# Changes to an antibody Fv against UPF0102 protein A2776_01395

The target was the bacterial UPF0102 protein A2776_01395.

Target sequence: MRIVNPVAVLGENFACEYLKNKKYKIIERNFRKKYEEIDIIAVQGSTLVFIEVKARTSGSFGSPFEGISSSKLRHLVQLAQFYKLLHPNLPDNMRIDAIGVTWSNNNNPQIEHLENISGF

Starting Fv, numbered sequentially along each chain (residues not marked VH or VL are the target's): VH: EVQLVESGGALVQPGRSLRLSCAASGFTVYKAYMHWVRQAPGKGLEWVSGIHGRIVDVGYADSVKGRFTISRDNAKNSLYLQVNSLRAEDTALYYCVKRPFLSRTTNGQSKVIEYWGQGTLVTVSS VL: DIVMTQFPLSLPVTPGEPASISCRSSQSELALLISNYLDWYLQKPGQSPQLLIYLKSNRFSGVPDRFSGSGSGTDFTLKISRVEAEDVGVYYCMQSILDRTFGQGTRLEIK

This is the structural model for those sequences.
């Protein structure tokens, strides 16, 4: 049984609403292959976008992106390629993004969206 | 005005070490993707190492892996490259580079433009 | 890792004529996945390199519209529709996903 962090679940929901408001089309959430996962898969125009979501409450310090390492990036690139092979009709142009979500009970979430974390 | 000023290049014997520095102004190194690119005299460009300001991501070219270490000092707004076990093939002009990188917050986004320093020369010779 | 191979290595061009520079990636798996992670640079004589094209086909700010980038799979092309004297220099492609790799360069000269 996977232990589900309520902060992470709420953070993904905030990230999806942010993406919808920026006119992304959400294709799939929590795509898994063995022990690896892509949090959000979306399309922006003609680009297939794979999103890693990092969530925390405002009481935490440091970067929400602390857990995204070179090894994690290489895994995300490989998993994105696998997903595209399974869905050949989705766009050929691909991108890997990160979204950091920070909030408190009384505040709207603060979103930081990093585009193209694996390149650019 | 963005500026990148490299220093620390020198003439050294093989097997020695140097610490290359890049003093940055006009932006915050922590918020940028920075990298080192080198160019041997009369040769092409070679990417050496990069560090992403917002995520824990550090990369190295295979030719320098295990010998070079990229780092930054946020208080001094500076980027560093520790170059150990130097070889003749490491002789080059070393550029500090600020890559274009888009970051958006709920309240806005920043323009990112690519900048290159003038380079610092490392010569490895017996 | 990935090798980026440019053709030609030397390109003499008459002013006003078009020019085309090719770049090929050795990594077919990444090319299938991310065909847009390719940048083009120009290094003019005595200067630091400058970005021309990012993400395969996007002109960087201030770059004239006579420059265009394209590609598919492992093959990429930089085109200059009408070469001008100021275009002289060495052109590099760079693969820009994960760890970066430059091509060996193409020297463009006015003949």
């Amino acid at each position: 049984m996977r232990i589900v962090n309520p902060v992470a679940v709420l953070g993904e929901n905030f990230a999806c609403e942010y993406l919808k408001n920026k006119k992304y089309k959400i294709i799939e959430r929590n795509f898994r292959k063995k022990y690896e996962e892509i949090d959000i898969i979306a399309v922006q125009g003609s680009t297939l976008v794979f999103i890693e979501v990092k969530a925390r409450t405002s009481g935490s310090f440091g970067s929400p992106f602390e857990g995204i390492s070179s090894s994690k990036l290489r895994h995300l690139v490989q998993l994105a390629q696998f997903y595209k092979l399974l869905h050949p009709n989705l766009p050929d142009n691909m991108r890997i993004d990160a979204i950091g979500v920070t909030w408190s009970n009384n505040n709207n979430p603060q979103i930081e969206h990093l585009e193209n974390i694996s390149g650019f | 005005e963005v500026q990148l000023v490299e220093s620390g290049g020198a003439l050294v014997q093989p097997g020695r070490s140097l610490r290359l520095s890049c003093a940055a102004s006009g932006f915050t190194v922590y918020k940028a993707y920075m990298h080192w690119v080198r160019q041997a005299p009369g040769k092409g460009l070679e990417w050496v190492s990069g560090i992403h300001g917002r995520i824990v991501d550090v990369g190295y070219a295979d030719s320098v892996k295990g010998r070079f270490t990229i780092s930054r000092d946020n208080a001094k707004n500076s980027l560093y490259l520790q170059v150990n076990s130097l070889r003749a093939e490491d002789t080059a002009l070393y550029y500090c580079v600020k890559r274009p990188f888009l970051s958006r917050t709920t309240n806005g986004q920043s323009k990112v433009i690519e900048y290159w320093g003038q380079g610092t020369l490392v010569t490895v010779s017996s | 890792d990935i090798v980026m191979t440019q053709f030609p290595l030397s390109l003499p061009v008459t002013p006003g004529e078009p020019a085309s520079i090719s770049c090929r990636s050795s990594q077919s798996e990444l090319a299938l996945l991310i065909s847009n992670y390719l940048d083009w640079y120009l290094q003019k004589p005595g200067q630091s390199p400058q970005l021309l094209i990012y993400l395969k086909s996007n002109r960087f700010s201030g770059v004239p519209d006579r420059f265009s980038g394209s590609g598919s799979g492992t093959d990429f092309t930089l085109k200059i529709s009408r070469v001008e004297a100021e275009d002289v220099g060495v052109y590099y492609c760079m693969q820009s996903i994960l760890d970066r790799t430059f091509g060996q360069g193409t020297r463009l000269e006015i003949k």

All structures and binding changes here were computed from modelled interfaces, not measured.

## 1. VH Arg99→Tyr + VH Ser103→Gly + VL Ile97→Val

In CDR-H3, VH Arg99 grazed Phe120 and VH Ser103 grazed Glu112, His113 and Leu114. VL Ile97, in CDR-L3, rested against Val77 and Ser118. After these changes, the binder was predicted to bind far more loosely. No reliable complex emerged, leaving the cause unresolved, and the starting Fv remained the working design.

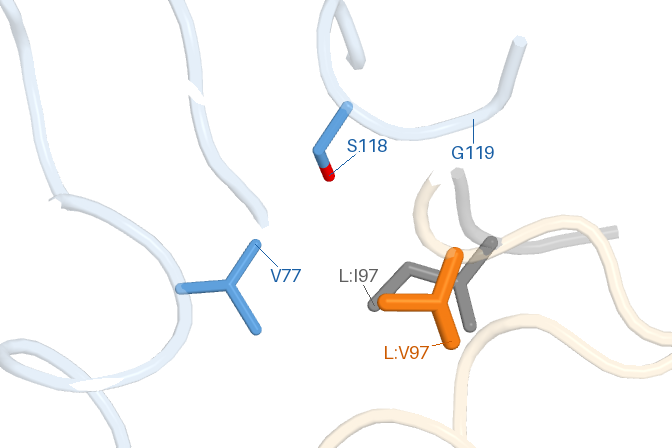
VL Ile97→Val near Val77, Ser118 and Gly119, with the old side chain gray, the new one orange and target residues blue. The close-ups each come from a single predicted structure, whose polar contacts are dashed; only those that persist from model to model count as bonds in the text.

## 2. VH Leu102→Val + VH Ser103→Thr + VH Arg104→Pro

VH Leu102 and VH Ser103 skimmed the strand around Leu114. VH Arg104 had a backbone hydrogen bond to His113 and a salt bridge with Glu115. Following these changes, modelled binding was stronger, and the mutant became the working design.

The backbone of VH Val102 hydrogen-bonded to Asn116, while VH Thr103 lay loosely by Arg95 and VH Pro104 by Asn93 and Met94. VH Phe101 gained contact with Glu115, and VL Leu32 with Leu85. Phe120 exchanged VL Tyr54 and VL Leu55 for VH Tyr33. A repositioned CDR-H3 may have outweighed the lost salt bridge, though no change was isolated.

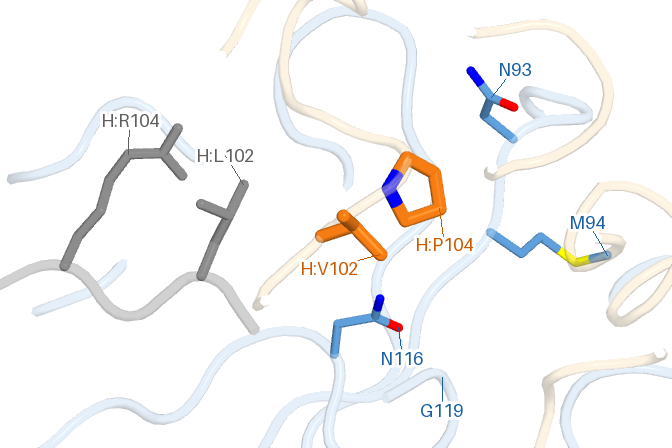
VH Arg104→Pro and VH Leu102→Val near Asn93, Met94 and Asn116, with the old binder laid onto the new pose.

## 3. VH Ile55→Tyr

VH Ile55, in CDR-H2, sat against Phe65. Taken on its own, this change appeared to disfavor predicted binding severely, and it was dropped. The mutant had no dependable pose; possibly a long, rigid phenol could not fit where the compact isoleucine had.

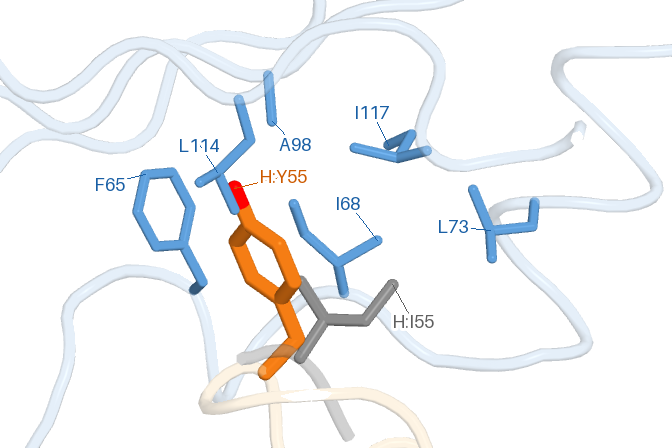
VH Ile55→Tyr near Phe65, Ile68 and Leu114, with the mutant laid onto the earlier pose.

## 4. VH Thr103→Ser + VL Leu33→Phe + VL Ser96→Gly

VL Leu33, in CDR-L1, contacted Val77, Gln81 and Met94. VH Thr103 only brushed Arg95, Glu115 and Asn116, as VL Ser96 did Ser118 through Phe120. The mutant was classed as enhancing predicted affinity and became the working design.

VL Phe33 kept the backbone hydrogen bond to Gln81 and spread across Val77, Ala80, Met94, Arg95 and Ile96. VL Glu29 and VL Leu32 also gained contact with Gln81, while the other two changed positions stayed peripheral. The ring plausibly filled this largely hydrophobic patch between helix and strand better, but it was not tested alone.

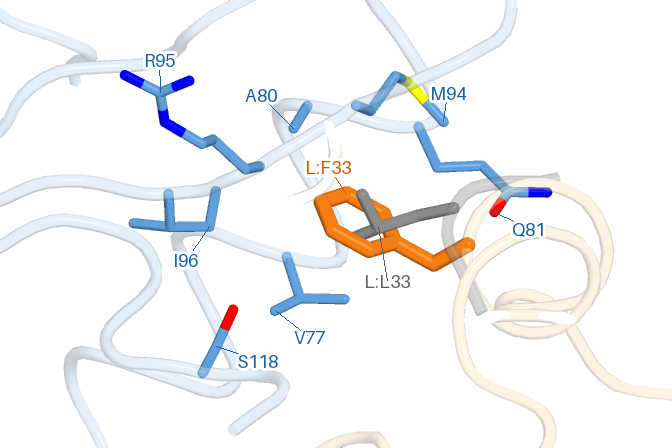
VL Leu33→Phe among Val77, Ala80, Gln81, Met94 and Ile96.

## 5. VL Leu30→Ala + VL Ile97→Leu + VL Arg100→Met

VL Leu30 touched Val77, and VL Ile97 touched Ser118. VL Arg100 lay against the terminal Phe120 and hydrogen-bonded to its backbone. With these changes present, computed binding appeared greatly diminished, and the working design stood.

The complex could not be modelled reliably. Alanine offers less hydrophobic surface and methionine lacks arginine's hydrogen-bond donors, so either could have contributed, as could the reshaped side chain at VL 97.

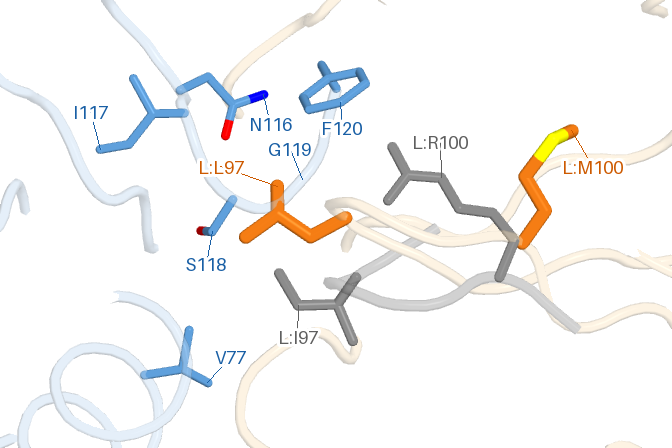
VL Ile97→Leu and VL Arg100→Met near Val77, Ser118 and Phe120, with the mutant laid onto the earlier pose.

## 6. VH Tyr33→Gly + VH Phe101→Leu + VL Leu98→Met

VH Tyr33 leaned on Phe120, and VH Phe101 on Glu115. VL Leu98 covered Leu73, Arg74 and Val77 on the target's helix. This combination hurt predicted binding and was set aside.

VH Gly33 and VH Leu101 made only glancing contact. VL Met98 kept Leu73 and the backbone hydrogen bond to Ser118 but lost Arg74 and Val77. Removing two rings and a branched side chain probably thinned the packing.

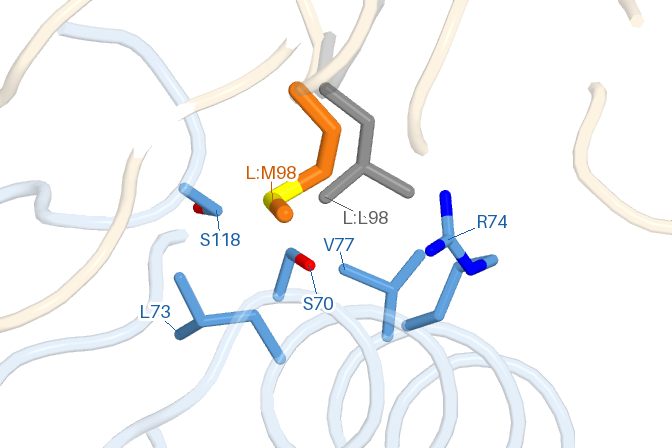
VL Leu98→Met beside Leu73, Arg74, Val77 and Ser118.

## 7. VL Leu32→Val

VL Leu32 lay along Gln81, Lys84 and Leu85, with its backbone hydrogen-bonded to Gln81. After the change, the binder was expected to bind about as before, so leucine stayed.

VL Val32 contacted Gln81, Asp92 and Met94. Both it and VL Glu29 lost their hydrogen bonds to Gln81, while VL Leu30 gained contact there. The new packing may have offset the losses.

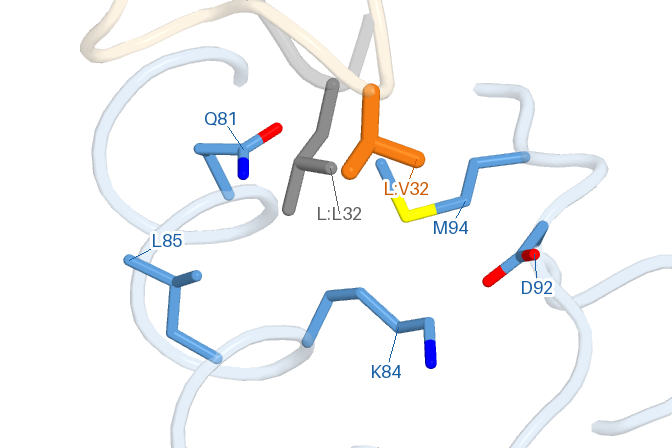
VL Leu32→Val near Gln81, Lys84, Leu85, Asp92 and Met94.

## 8. VL Asn36→Tyr

VL Asn36, in CDR-L1, rested on Asn93. Following the change, modelled binding was about as strong as before, and the working design was unchanged.

Tyrosine reached Asp92 as well, while VL Leu32 picked up Met94 and VL Phe33 picked up Gln81. This polar loop apparently had room for a ring but little to offer it.

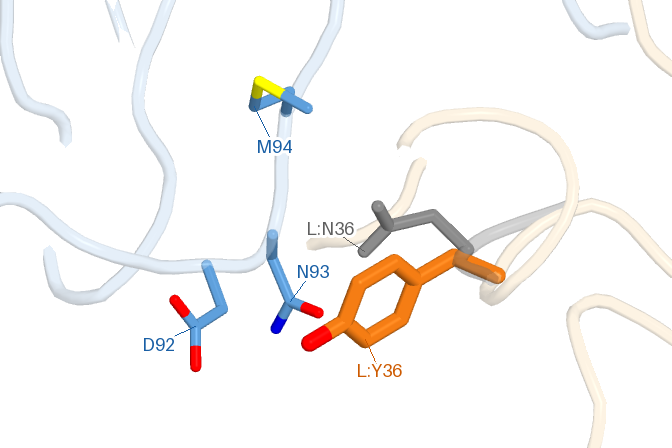
VL Asn36→Tyr beside Asp92, Asn93 and Met94.

## 9. VH Arg54→Lys + VL Phe33→Gly + VL Tyr37→Leu

VH Arg54, in CDR-H2, formed a salt bridge with Glu112 and lay against Leu114. VL Phe33 occupied the Val77/Met94 patch. VL Tyr37 contacted Gly119 and hydrogen-bonded to Asn116 and the Met94 backbone. Taken together, the changes appeared to disfavor computed binding heavily, and none was kept.

No credible pose resulted. Lysine preserved the charge, so losing both CDR-L1 rings and the tyrosine hydroxyl seemed the likelier cause, though this was not isolated.

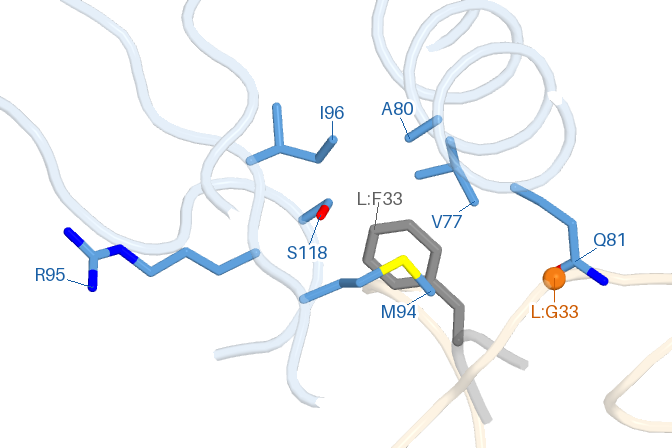
VL Phe33→Gly near Val77, Ala80, Met94 and Ile96, with the mutant laid onto the earlier pose.

## 10. VH Pro104→Leu + VL Leu30→Ser + VL Tyr37→Leu

VH Pro104 sat against Arg95, with a backbone hydrogen bond to Thr47. VL Leu30 touched Val77, and VL Tyr37 bridged Met94 and Asn116. The mutant was classed as sharply reducing predicted affinity and was discarded.

All three replacements made only faint contact, and the hydrogen bonds at these positions disappeared. VH Phe101 also left Glu115, and VL Leu32 left Gln81. Losing proline's rigidity, leucine's hydrophobic surface and tyrosine's hydroxyl together may have loosened both CDR-H3 and CDR-L1.

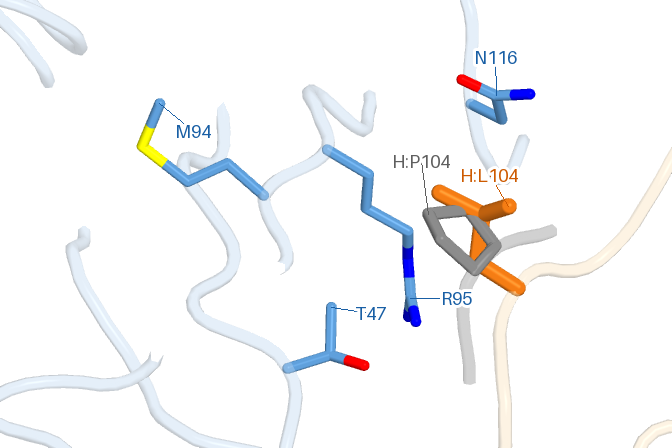
VH Pro104→Leu near Thr47, Met94, Arg95 and Asn116.

## 11. VH His52→Tyr + VH Arg54→Ile + VL Phe33→Tyr

VH His52, in CDR-H2, contacted Phe120. VH Arg54 paired with Glu112, and VL Phe33 sat against Val77, Ala80 and Ile96. In the presence of these changes, modelled binding appeared much diminished, so the working design was retained.

The pose was too uncertain to interpret. Isoleucine cannot form the salt bridge, and the tyrosines might have crowded Phe120 or pushed a hydroxyl into the hydrophobic patch.

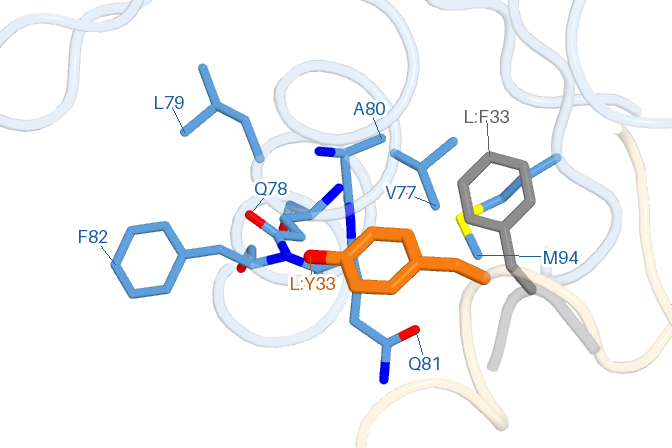
VL Phe33→Tyr near Val77, Ala80, Gln81 and Met94, with the mutant laid onto the earlier pose.

## 12. VH Arg54→Leu + VH Ser103→Asn + VH Pro104→Glu

VH Arg54 engaged Glu112 and Leu114, VH Ser103 hovered near Glu115, and VH Pro104 met Thr47 and Arg95. This set hurt predicted binding and was not adopted.

The pose shifted. VH Leu54 touched Phe65 and Leu114 without a salt bridge, VH Asn103 stayed marginal, and VH Glu104 found no stable partner. VH Ser110 gained a hydrogen bond to Glu115, but those from VH Val102 to Asn116 and VL Tyr37 to Met94 were lost. The missing charge pair and a more flexible CDR-H3 were both plausible causes.

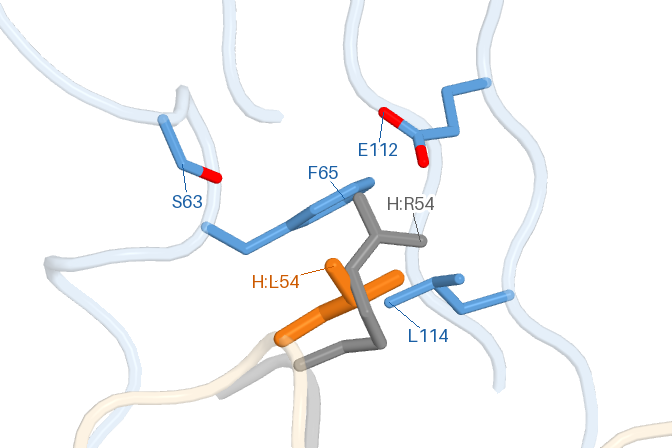
VH Arg54→Leu near Phe65, Glu112 and Leu114.

## 13. VH Thr105→Tyr

VH Thr105, in CDR-H3, lightly touched Gln44, Thr47 and Arg95. After the change, the binder was predicted to bind much as before, and threonine stayed. Tyrosine brushed the same residues, suggesting an exposed position where extra bulk mattered little.

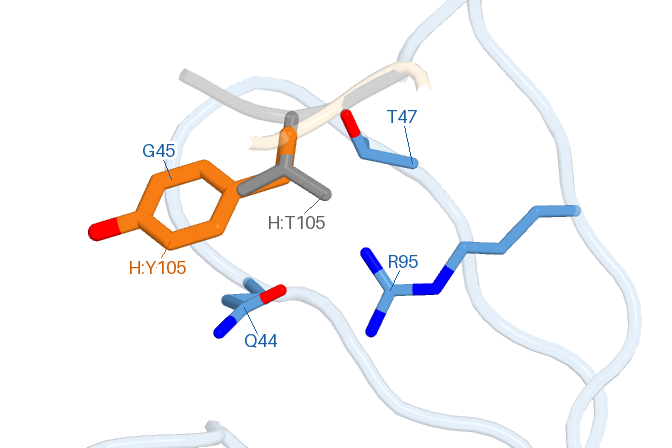
VH Thr105→Tyr near Gln44, Thr47 and Arg95.

## 14. VH Ser103→Gln + VL Phe33→Trp + VL Ile97→Gln

VH Ser103 lay loosely by Arg95 and Glu115, VL Phe33 filled the Val77/Met94 patch, and VL Ile97 contacted Ser118. Following these changes, computed binding was weaker, and the mutant was dropped.

VH Gln103 hydrogen-bonded to Arg95 and Glu115, VL Trp33 to the Val77 backbone, and VL Gln97 to Ser118. However, VL Leu32 lost Leu85 and its hydrogen bond to Gln81. The larger indole may have displaced its neighbor, and the new polar contacts may not have repaid the cost of shedding water.

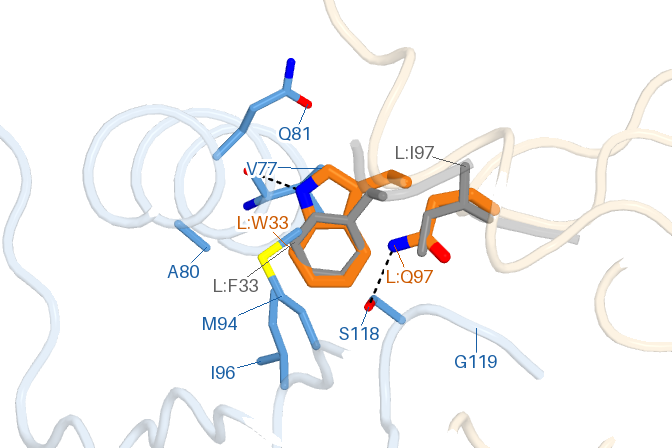
VL Phe33→Trp and VL Ile97→Gln near Val77, Gln81, Met94 and Ser118.

## 15. VH Val58→Ala

VH Val58, in CDR-H2, hydrogen-bonded through its backbone to Ser70. Taken on its own, the change appeared to favor modelled binding, and the mutant became the working design.

Alanine only grazed Ser70 and Phe120. Phe120 left VH Tyr33, met framework VH Trp47 and gained a backbone hydrogen bond with VH His35. VH Asp57 traded Leu73 for Ser69, and VL Ile97 eased away from Ser118. The smaller side chain may have let the target's terminus settle more favorably.

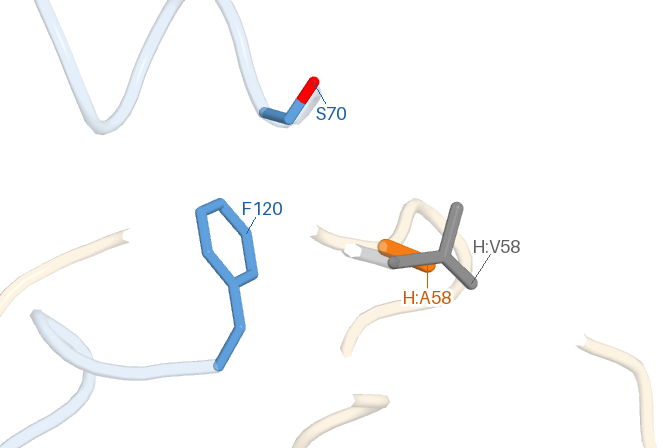
VH Val58→Ala near Ser70 and Phe120.

## 16. VL Ile97→Leu

VL Ile97 now only skimmed Val77, Ser118 and Gly119. The mutant was classed as reducing predicted affinity, and isoleucine was kept.

Leucine pressed against Val77 and Ser118, VL Leu30 reached Gln78, and an unfavorable approach of VH Lys65 to Arg74 disappeared. Yet Phe120 returned to VH Tyr33, losing VH His35 and VH Trp47. Undoing that arrangement probably cost more than the extra packing gained.

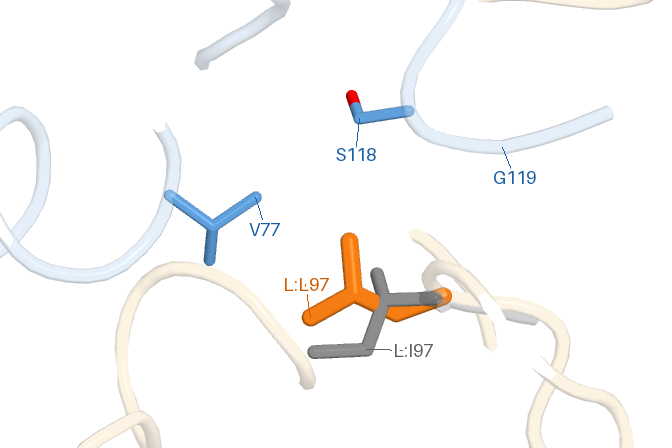
VL Ile97→Leu near Val77, Ser118 and Gly119.

## What the predictions favor against this target

Mutant 15 was the best design, with a confidently modelled interface and far better predicted binding than the start. It carried VH Val58→Ala + VH Leu102→Val + VH Arg104→Pro + VL Leu33→Phe + VL Ser96→Gly.

Final sequence: VH: EVQLVESGGALVQPGRSLRLSCAASGFTVYKAYMHWVRQAPGKGLEWVSGIHGRIVDAGYADSVKGRFTISRDNAKNSLYLQVNSLRAEDTALYYCVKRPFVSPTTNGQSKVIEYWGQGTLVTVSS VL: DIVMTQFPLSLPVTPGEPASISCRSSQSELALFISNYLDWYLQKPGQSPQLLIYLKSNRFSGVPDRFSGSGSGTDFTLKISRVEAEDVGVYYCMQGILDRTFGQGTRLEIK

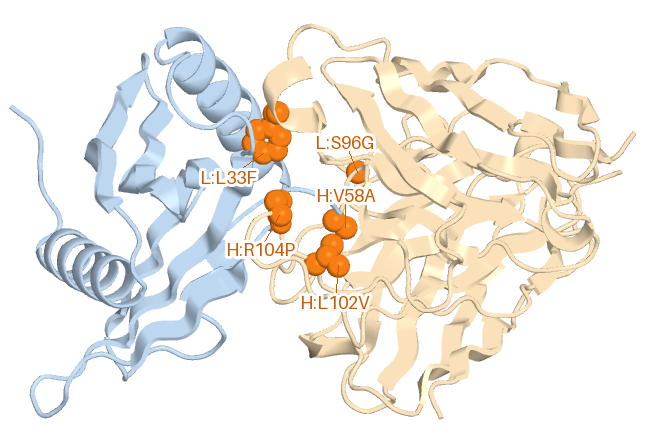
The whole final complex, with the target pale blue, the binder pale orange and side chains differing from the start as orange spheres.

The predictions favored hydrophobic cover around Val77: phenylalanine at VL 33 reaching Ala80, Met94 and Ile96, with leucines at VL 30 and VL 98. They also favored room for Phe120 beside VH His35 and VH Trp47, obtained with a small alanine at VH 58 and isoleucine retained at VL 97.

The polar anchors included VH Arg54 to Glu112, VH Asp57 to Ser70, VL Asp99 to Arg74, VL Tyr37 to Met94 and Asn116, and VL Arg100 to the Phe120 backbone. In CDR-H3, VH Val102 and VH Pro104 were favored along Asn116 and Arg95. Support for these positions came from modelled contacts or combined changes, so their individual worth remained uncertain.

The clearest changes to avoid were tyrosine at VH 55 and leucine at VL 97, each disfavored alone. Every combination replacing VH Arg54, VH Pro104, VL Leu30, VL Phe33 or VL Tyr37 also lowered predicted binding. Valine at VL 32 and tyrosine at VL 36 or VH 105 were tolerated without benefit. Added contacts did not reliably help the predictions, particularly when existing anchors were lost.